Editing an antibody against a Streptomyces PadR family regulator

The target was a PadR family transcriptional regulator from an unclassified Streptomyces, possibly just one domain of it: MPGFQRGAVRLHILRHAAEKEIHGAWMTEELARHGYQISPGTLYPTLHRLETDGLLVSEQRVVDGRTRRVCKVTKARKQALTEDRRALKELAREVLGDDAP

The starting binder was an antibody Fv, made of heavy-chain and light-chain variable domains: VH: QVQLQQSDAELVKPGASVKISCKASGYDFDEFEIHWAKQKPEQGLEWIGYIRPDNGKTKYNEKFKGKATLTADKSSSTAYMQLNSLTSEDSAVYFCKRKGYYHWGQGTTLTVSS VL: DIQMTQSPASLSVSVGETVTITCRASENVDYELAWYQQKQGKSPQLLVYAVSALADGVPSRFSGSGSGTQYSLKINSLQSEDFGSYYCQHSLNSPLTFGGGTRLEIK

Co-folded model of the target and the binder:
């Protein structure tokens, strides 16, 4: 997967995990809505790498009679994501001016 | 850098108890489970269980219920495993690790003398 | 509980050979499968996680593959530093069972 697309996928994962607990099947469908066709062989390594880096934490939970690994962003990363979003919006206004979304 | 530093090797008598420590640094201790594993000499690894430091909840391999008790002290960022009613079958190296795959303690050798 | 059957239990091979170690899970582990290398007297060291992802610093001669209940670790062009013990582990649910291990010895 190209480096730019890998970064975008990681950002999408972190953004959603900051708002709610997520699991692989759900994340696969959500990424597809944004045009990212991600195989399980790519998605699960990405989730585990994010946890190793201290950006996500996961736990086992029984959902509908099946054990699933659910993920959420760490508290420290959640704060950093909020600050990053605000900074990105400010940059967009500076670069795009009145045309910023 | 994530580090897990375990307590020194222990030599104990049968019937005694021992408490092995695992001091964590380099990350937010509260946010990650601490897992424990046992390895007898020249044998495989066995998963013992984990503790969630944020709330103290534990999960045990049924084989180790009653044998192992897992606790955590958030103020010192240290997890503990107590092993009770020791026998020679408890002689092993015990590892802690942080949730995930990468971060293991160095191991603590327990020898139960007969 | 999910059982992990690892084979072979031991191998004696020469430097330069290609080695394949297999691990069979008693049920699907949904990409929650890792491989570790362990040197005598040391902690396990991660080689592969999520079936096929190489851990940081692991040489490309190592590769993991598999799906469902069948998984493999392959070592191409074996080096002298590769001898030791190898373990698979699943992390789908508790208990997080290890395979029985493979001792890799230099012939």
């Amino acid at each position: 997967m190209p480096g730019f697309q890998r970064g975008a996928v990681r950002l999408h994962i972190l953004r959603h995990a900051a708002e709610k607990e997520i699991h692989g099947a759900w994340m696969t469908e959500e990424l597809a809505r944004h045009g990212y066709q991600i195989s399980p062989g790519t998605l699960y390594p990405t989730l585990h790498r994010l946890e190793t880096d201290g950006l996500l934490v996961s736990e086992q939970r029984v959902v509908d009679g099946r054990t699933r690994r659910v993920c959420k962003v760490t508290k420290a990363r959640k704060q950093a994501l909020t600050e990053d979003r605000r900074a990105l919006k400010e940059l967009a206004r500076e670069v795009l001016g009145d045309d910023a979304p | 850098q994530v580090q897990l530093q375990q307590s020194d090797a222990e030599l104990v008598k049968p019937g005694a108890s021992v408490k092995i420590s695992c001091k964590a640094s380099g990350y937010d201790f509260d946010e990650f489970e601490i897992h424990w594993a046992k390895q007898k000499p020249e044998q495989g690894l066995e998963w013992i269980g984990y503790i969630r430091p944020d709330n103290g909840k534990t999960k045990y391999n049924e084989k180790f219920k009653g044998k192992a008790t897992l606790t955590a002290d958030k103020s010192s960022s240290t997890a503990y495993m107590q092993l009770n009613s020791l026998t020679s079958e408890d002689s092993a190296v015990y590892f802690c690790k942080r949730k995930g795959y990468y971060h293991w303690g160095q191991g603590t050798t327990l020898t139960v003398s007969s | 509980d999910i059982q992990m059957t690892q084979s072979p239990a031991s191998l004696s091979v020469s430097v330069g050979e290609t080695v394949t170690i297999t691990c069979r899970a008693s049920e699907n582990v949904d990409y929650e499968l890792a491989w570790y290398q362990q040197k005598q007297g040391k902690s396990p060291q991660l080689l592969v996680y999520a079936v096929s992802a190489l851990a940081d610093g692991v040489p490309s001669r190592f590769s993991g593959s598999g799906s469902g209940t069948q998984y493999s670790l392959k070592i191409n062009s074996l080096q002298s530093e590769d001898f030791g013990s190898y373990y698979c582990q699943h992390s789908l649910n508790s208990p997080l069972t290890f395979g029985g291990g493979t001792r890799l010895e230099i012939k």

Residues are numbered sequentially along each chain, not by an antibody scheme. The site on the target included a helical face running from P40 to T52, strands bearing L56 to Q60, T67 and R69, and a patch around T74 and K75. The light chain lay over much of the helix and reached R69, while the heavy chain covered the helix's end, the adjoining strand and the K75 patch.

All structures and changes in binding described here were predicted, and none was measured. Each round was compared with the reference, the best design up to that point.

Round 1 made the light-chain edit S91D, which was computed to be favorable. The serine, in CDR-L3, had hydrogen-bonded through its backbone to target Q60. Aspartate kept that bond and added both a backbone hydrogen bond and a salt bridge to target R69. Placing a negative charge beside this arginine probably explains the gain, and the variant became the reference.

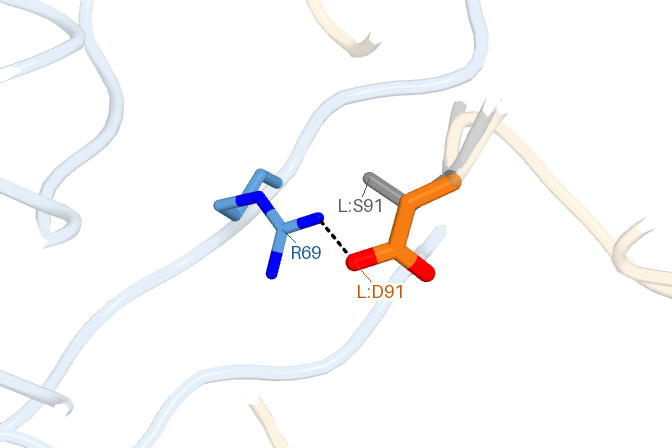
Light-chain S91D near target R69, with the old side chain gray, the new one orange and target residues blue. The close-ups each come from a single predicted structure, whose polar contacts are dashed; a bond that most other predictions lack is treated as absent in the text.

Round 2 combined heavy-chain E31Y, F32M and Y101T with light-chain A53W, and underperformed badly in silico. In the reference, heavy-chain E31 lay against target T74 and K75, F32 covered G54, L56, V57 and T74, and Y101 met H48, while light-chain A53 touched P45. The variant could not be placed reliably on the target, so no single edit could be blamed.

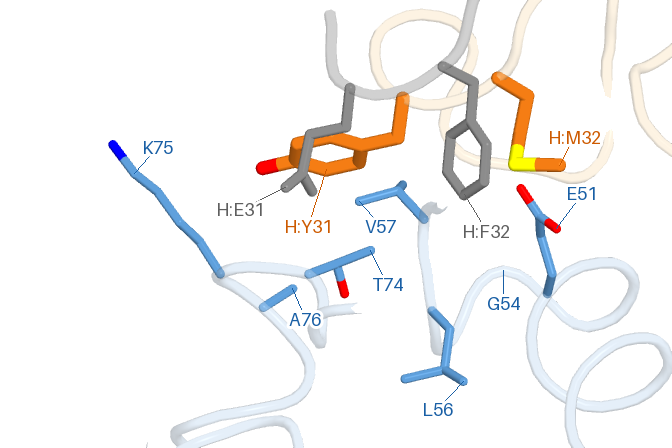
Heavy-chain F32M and E31Y with target G54, L56, V57, T74 and K75.

Round 3 paired heavy-chain Y101H with light-chain D91Y and was computed to be strongly unfavorable. No dependable complex emerged. Tyrosine at light-chain 91 removed the charge that paired with target R69 and added bulk, a plausible cause, although the ring facing target H48 had changed too.

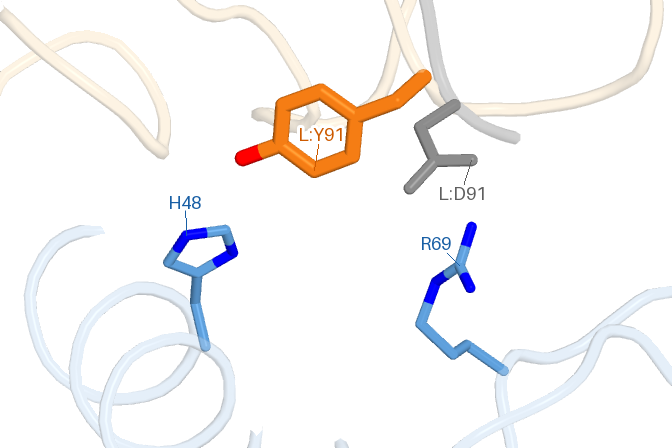
Light-chain D91Y with target H48 and R69.

In round 4, heavy-chain R98Q and Y102W with light-chain E32N fell far below the reference in silico. Heavy-chain R98 had hydrogen-bonded to the backbone of target E51 and T52, and Y102 had contacted R49 and T52. Light-chain E32 had a hydrogen bond to target H48 and a salt bridge to R69. The edits disturbed polar contacts in both chains at once and left the binding mode uncertain.

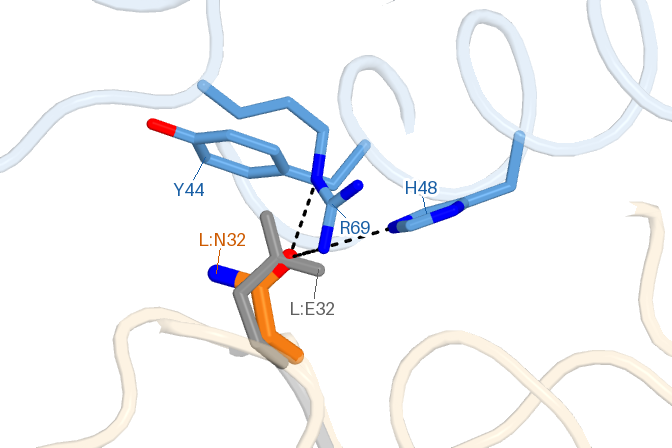
Light-chain E32N with target Y44, H48 and R69.

Round 5 tried heavy-chain E31N and F32N with light-chain A50S, and the computed result was about level. Both asparagines largely withdrew from the target, while the serine sat against target Y44 and P45 as alanine had. Heavy-chain K99 gained a salt bridge to target E51 and hydrogen bonds to S58, which may have offset the losses. The reference stayed.

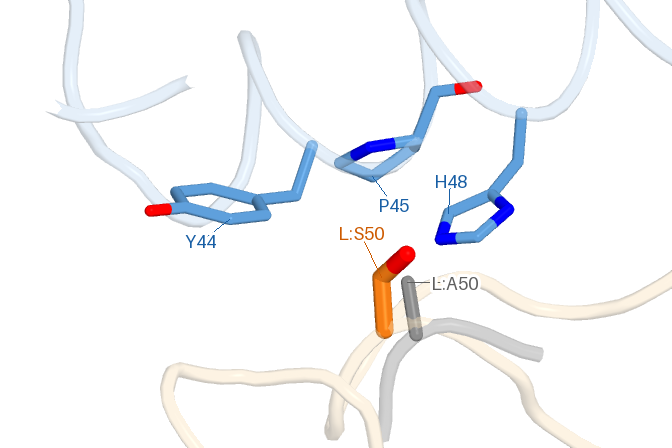
Light-chain A50S with target Y44, P45 and H48.

Heavy-chain E31D and D54Y with light-chain N93I, in round 6, made no appreciable difference in silico and were not kept. The shorter acid at heavy-chain 31 still reached target T74 and the backbone of K75, and the new tyrosine only grazed K75. Isoleucine settled against target T67, which asparagine had just brushed, without evident benefit.

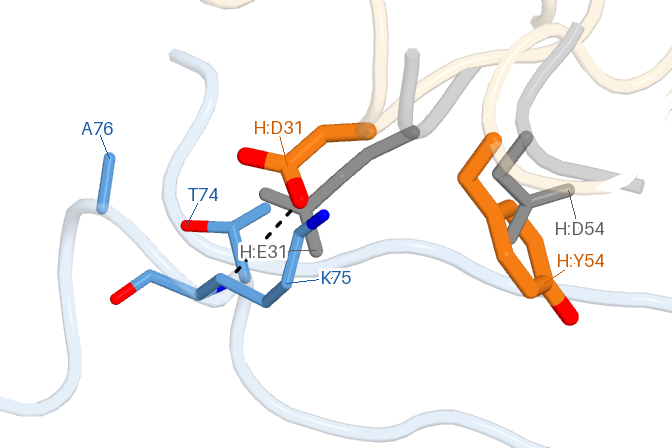
Heavy-chain E31D and D54Y with target T74, K75 and A76.

Round 7 joined heavy-chain F32N to light-chain Y49K and L92V, a set computed to be highly unfavorable. Its position on the target was unresolved. Light-chain Y49, a framework residue, had rested on target P45 and H48, and L92 had made a backbone hydrogen bond to Q60. Since heavy-chain F32N had been tolerated in round 5, suspicion leaned toward the light-chain edits or the combination.

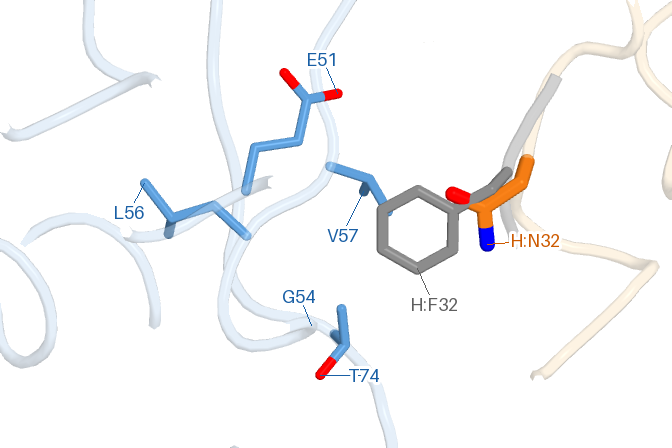
Heavy-chain F32N with target G54, L56, V57 and T74.

Round 8 made light-chain D91T alone, and it underperformed in silico. Threonine kept the backbone hydrogen bond to target R69 but lost the salt bridge and the bond to Q60. With serine and threonine both behind aspartate, the negative charge appeared to matter more than simply being small and polar.

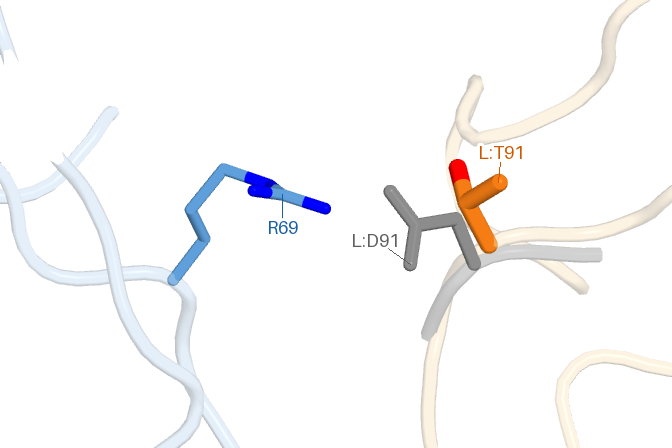
Light-chain D91T beside target R69.

For round 9, heavy-chain Y101K with light-chain D91Y was computed to be very unfavorable. As in round 3, the ring against target H48 and the acid beside R69 were both replaced, and no trustworthy arrangement was found. The shared light-chain D91Y was a likely contributor, but it was never tested alone.

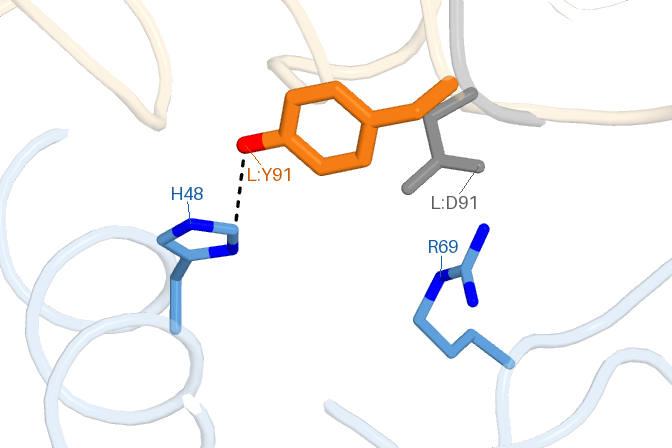
Light-chain D91Y shown with target H48 and R69.

Round 10 introduced light-chain E32K, which underperformed by a wide margin in silico. This one edit in CDR-L1 was enough to leave the complex ill-defined. Glutamate had linked target H48 and R69, whereas lysine would bring a positive charge up to the arginine, probably turning attraction into repulsion.

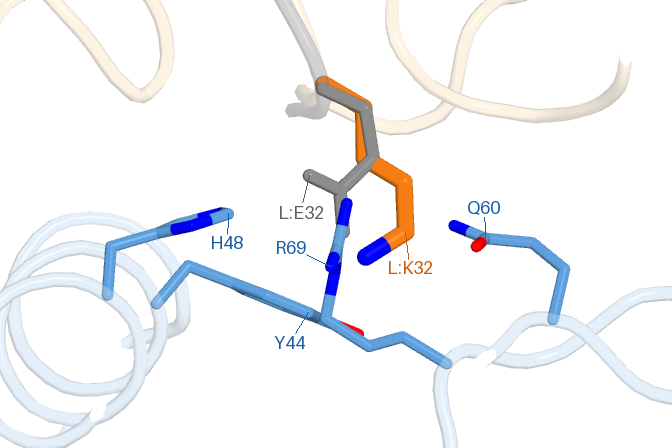
Light-chain E32K laid onto the earlier design's pose, with target Y44, H48, Q60 and R69.

In round 11, heavy-chain Y101F with light-chain Y31N and E32D was computed to be markedly unfavorable. Again the antibody had no clear placement. Light-chain Y31 had covered target P40 and Y44, a surface that asparagine would fill poorly. Aspartate at light-chain 32 kept the charge but may have been too short to span target H48 and R69. These effects could not be separated.

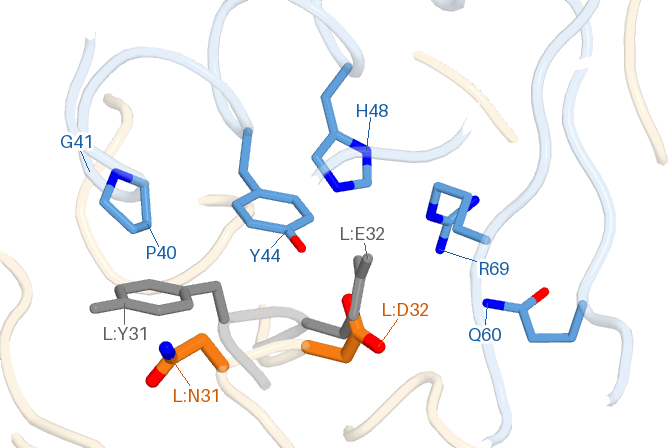
Light-chain E32D and Y31N laid onto the earlier design's pose, with target P40, Y44, H48 and R69.

Round 12 brought heavy-chain E31D and R52K together and outperformed the reference in silico. Aspartate stayed against target T74 and K75, though without the hydrogen bond to the K75 backbone. Lysine preserved the salt bridge to target E59 and no longer showed the arginine's close approach to the positive K72. Less repulsion may have helped, but neither edit was isolated. Both entered the new reference.

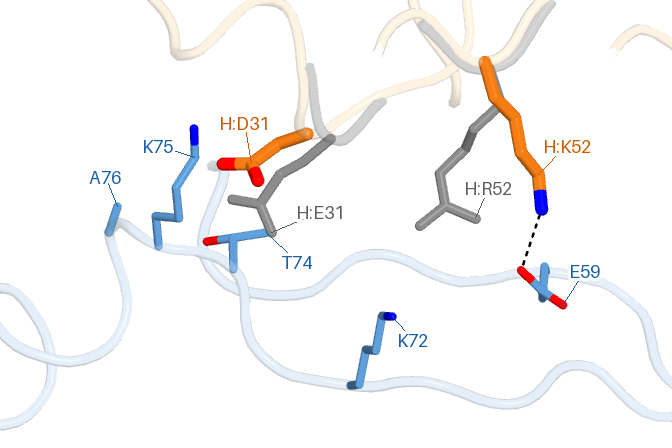
Heavy-chain E31D and R52K with target E59, K72, T74 and K75.

Round 13 made heavy-chain D54E, Y101F and Y102A with light-chain V51I, and the set was computed to be favorable. Phenylalanine still met target H48, and alanine still touched T52, so that contact did not require a large ring. The other edited residues made no lasting contact before or after. The contacts did not explain the gain, and all four edits passed into the reference.

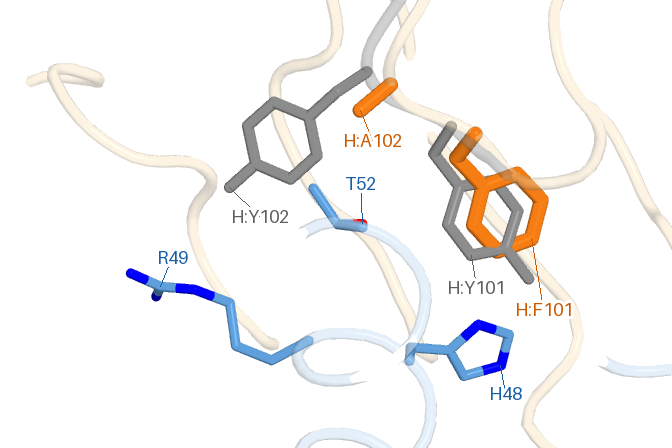
Heavy-chain Y102A and Y101F with target H48, R49 and T52.

Light-chain Y49H, in round 14, was computed to be roughly neutral. Histidine retained the contacts with target P45 and H48, reached R49 and added a hydrogen bond to H48. Elsewhere, heavy-chain D30 lost a salt bridge to target K75, possibly cancelling any benefit. The reference was unchanged.

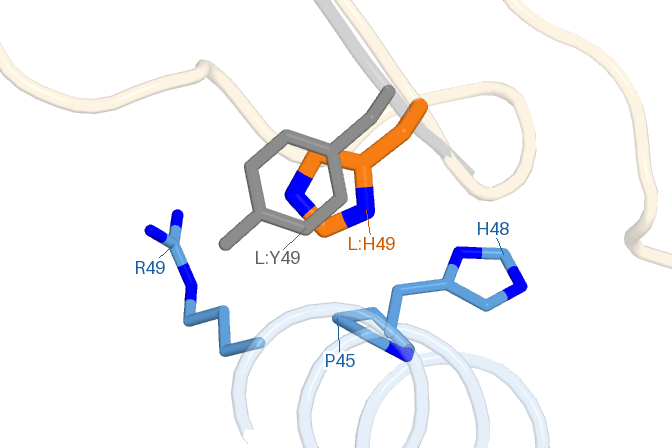
Light-chain Y49H with target P45, H48 and R49.

Round 15 tested light-chain L92F, which performed on a par with the reference in silico and was set aside. Both residues hydrogen-bonded to target Q60 through their backbone, an interaction that need not depend on the side chain.

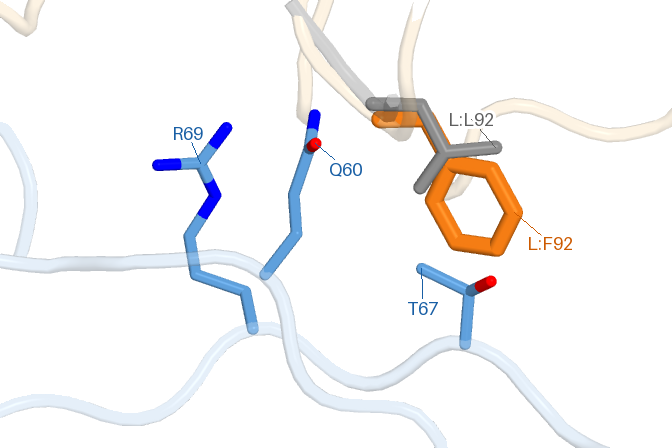
Light-chain L92F with target Q60, T67 and R69.

Round 16 combined heavy-chain E54Y and A102G with light-chain L92F and N93I, and underperformed severely in silico. The tyrosine stayed clear of the target, phenylalanine traded the bond to target Q60 for contact with T67, and isoleucine only skimmed T67. Glycine lost the contact with target T52, although neighboring heavy-chain residues took it up. The other replacements had all appeared in neutral rounds, making the glycine, which can loosen a loop, a reasonable but unproven suspect.

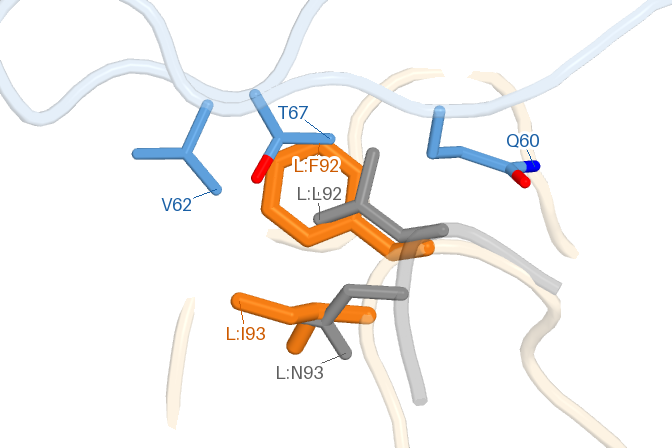
Light-chain L92F and N93I with target Q60, V62 and T67.

In round 17, heavy-chain F101Y with light-chain Y49H and L92F outperformed the reference in silico. The restored tyrosine lay against target H48, histidine hydrogen-bonded to H48 while still touching P45, and phenylalanine rested on T67 in place of the bond to Q60. Each light-chain edit had been neutral alone, so the gain could have come from the tyrosine or from the edits acting together. This variant became the reference.

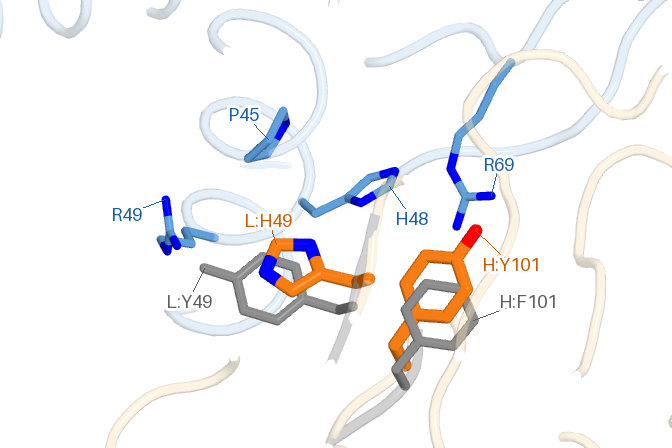
Light-chain Y49H and heavy-chain F101Y with target P45, H48, R49 and R69.

Round 18 paired heavy-chain F32L with light-chain H49T and was computed to be strongly unfavorable. Leucine touched only target V57, giving up G54, L56 and T74. Threonine still touched target H48 but lost the hydrogen bond and the contact with P45. Shrinking both rings probably cost too much packing, although round 5 cautions against blaming heavy-chain 32 alone.

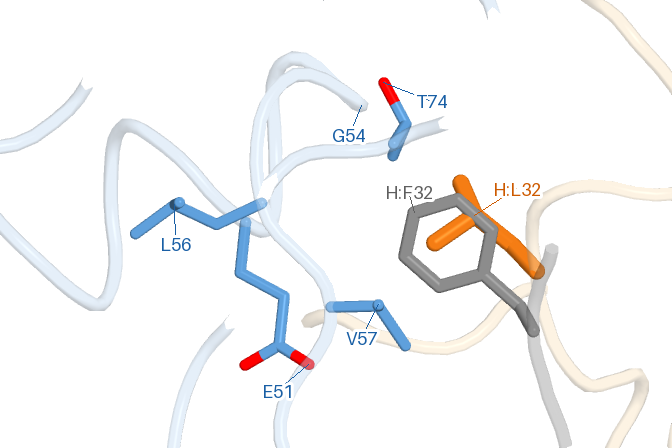
Heavy-chain F32L with target G54, L56, V57 and T74.

The best design overall came from round 17. It carried heavy-chain E31D, R52K, D54E and Y102A and light-chain Y49H, V51I, S91D and L92F, and it far outperformed the start in silico, with a confidently modelled interface.

Its sequence was: VH: QVQLQQSDAELVKPGASVKISCKASGYDFDDFEIHWAKQKPEQGLEWIGYIKPENGKTKYNEKFKGKATLTADKSSSTAYMQLNSLTSEDSAVYFCKRKGYAHWGQGTTLTVSS VL: DIQMTQSPASLSVSVGETVTITCRASENVDYELAWYQQKQGKSPQLLVHAISALADGVPSRFSGSGSGTQYSLKINSLQSEDFGSYYCQHDFNSPLTFGGGTRLEIK

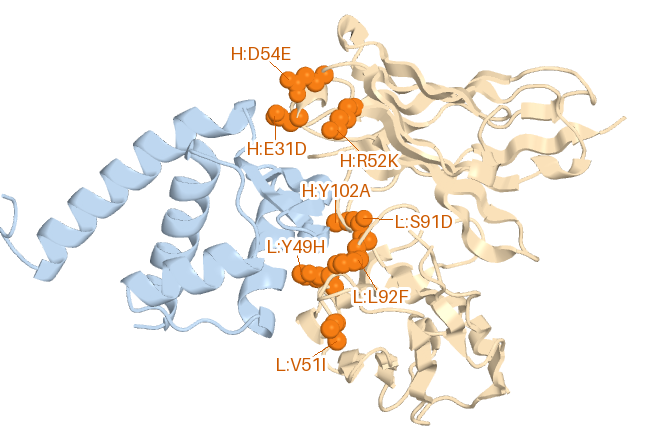
The whole final complex, with the target pale blue, the binder pale orange and side chains that differ from the start as orange spheres.

The predictions favored, most clearly, acids around target R69: aspartate at light-chain 91 and glutamate at light-chain 32, which also bonded to target H48. Along the target helix they favored rings, with tyrosine at light-chain 31, histidine or tyrosine at light-chain 49, and tyrosine or phenylalanine at heavy-chain 101, though much of that evidence came from combined edits. Small residues at light-chain 50 and 53 sat against target P45.

The best design also held lysine at heavy-chain 52 opposite target E59, arginine at heavy-chain 98 against the backbone of E51 and T52, and alanine at heavy-chain 102 on T52. Heavy-chain D31 and F32 covered the patch from target G54 to K75, though they could be replaced without a computed loss in one combination. The predictions argued against a positive charge at light-chain 32 or an uncharged residue at light-chain 91 and, more tentatively, against a residue without a ring at light-chain 49 or glycine at heavy-chain 102.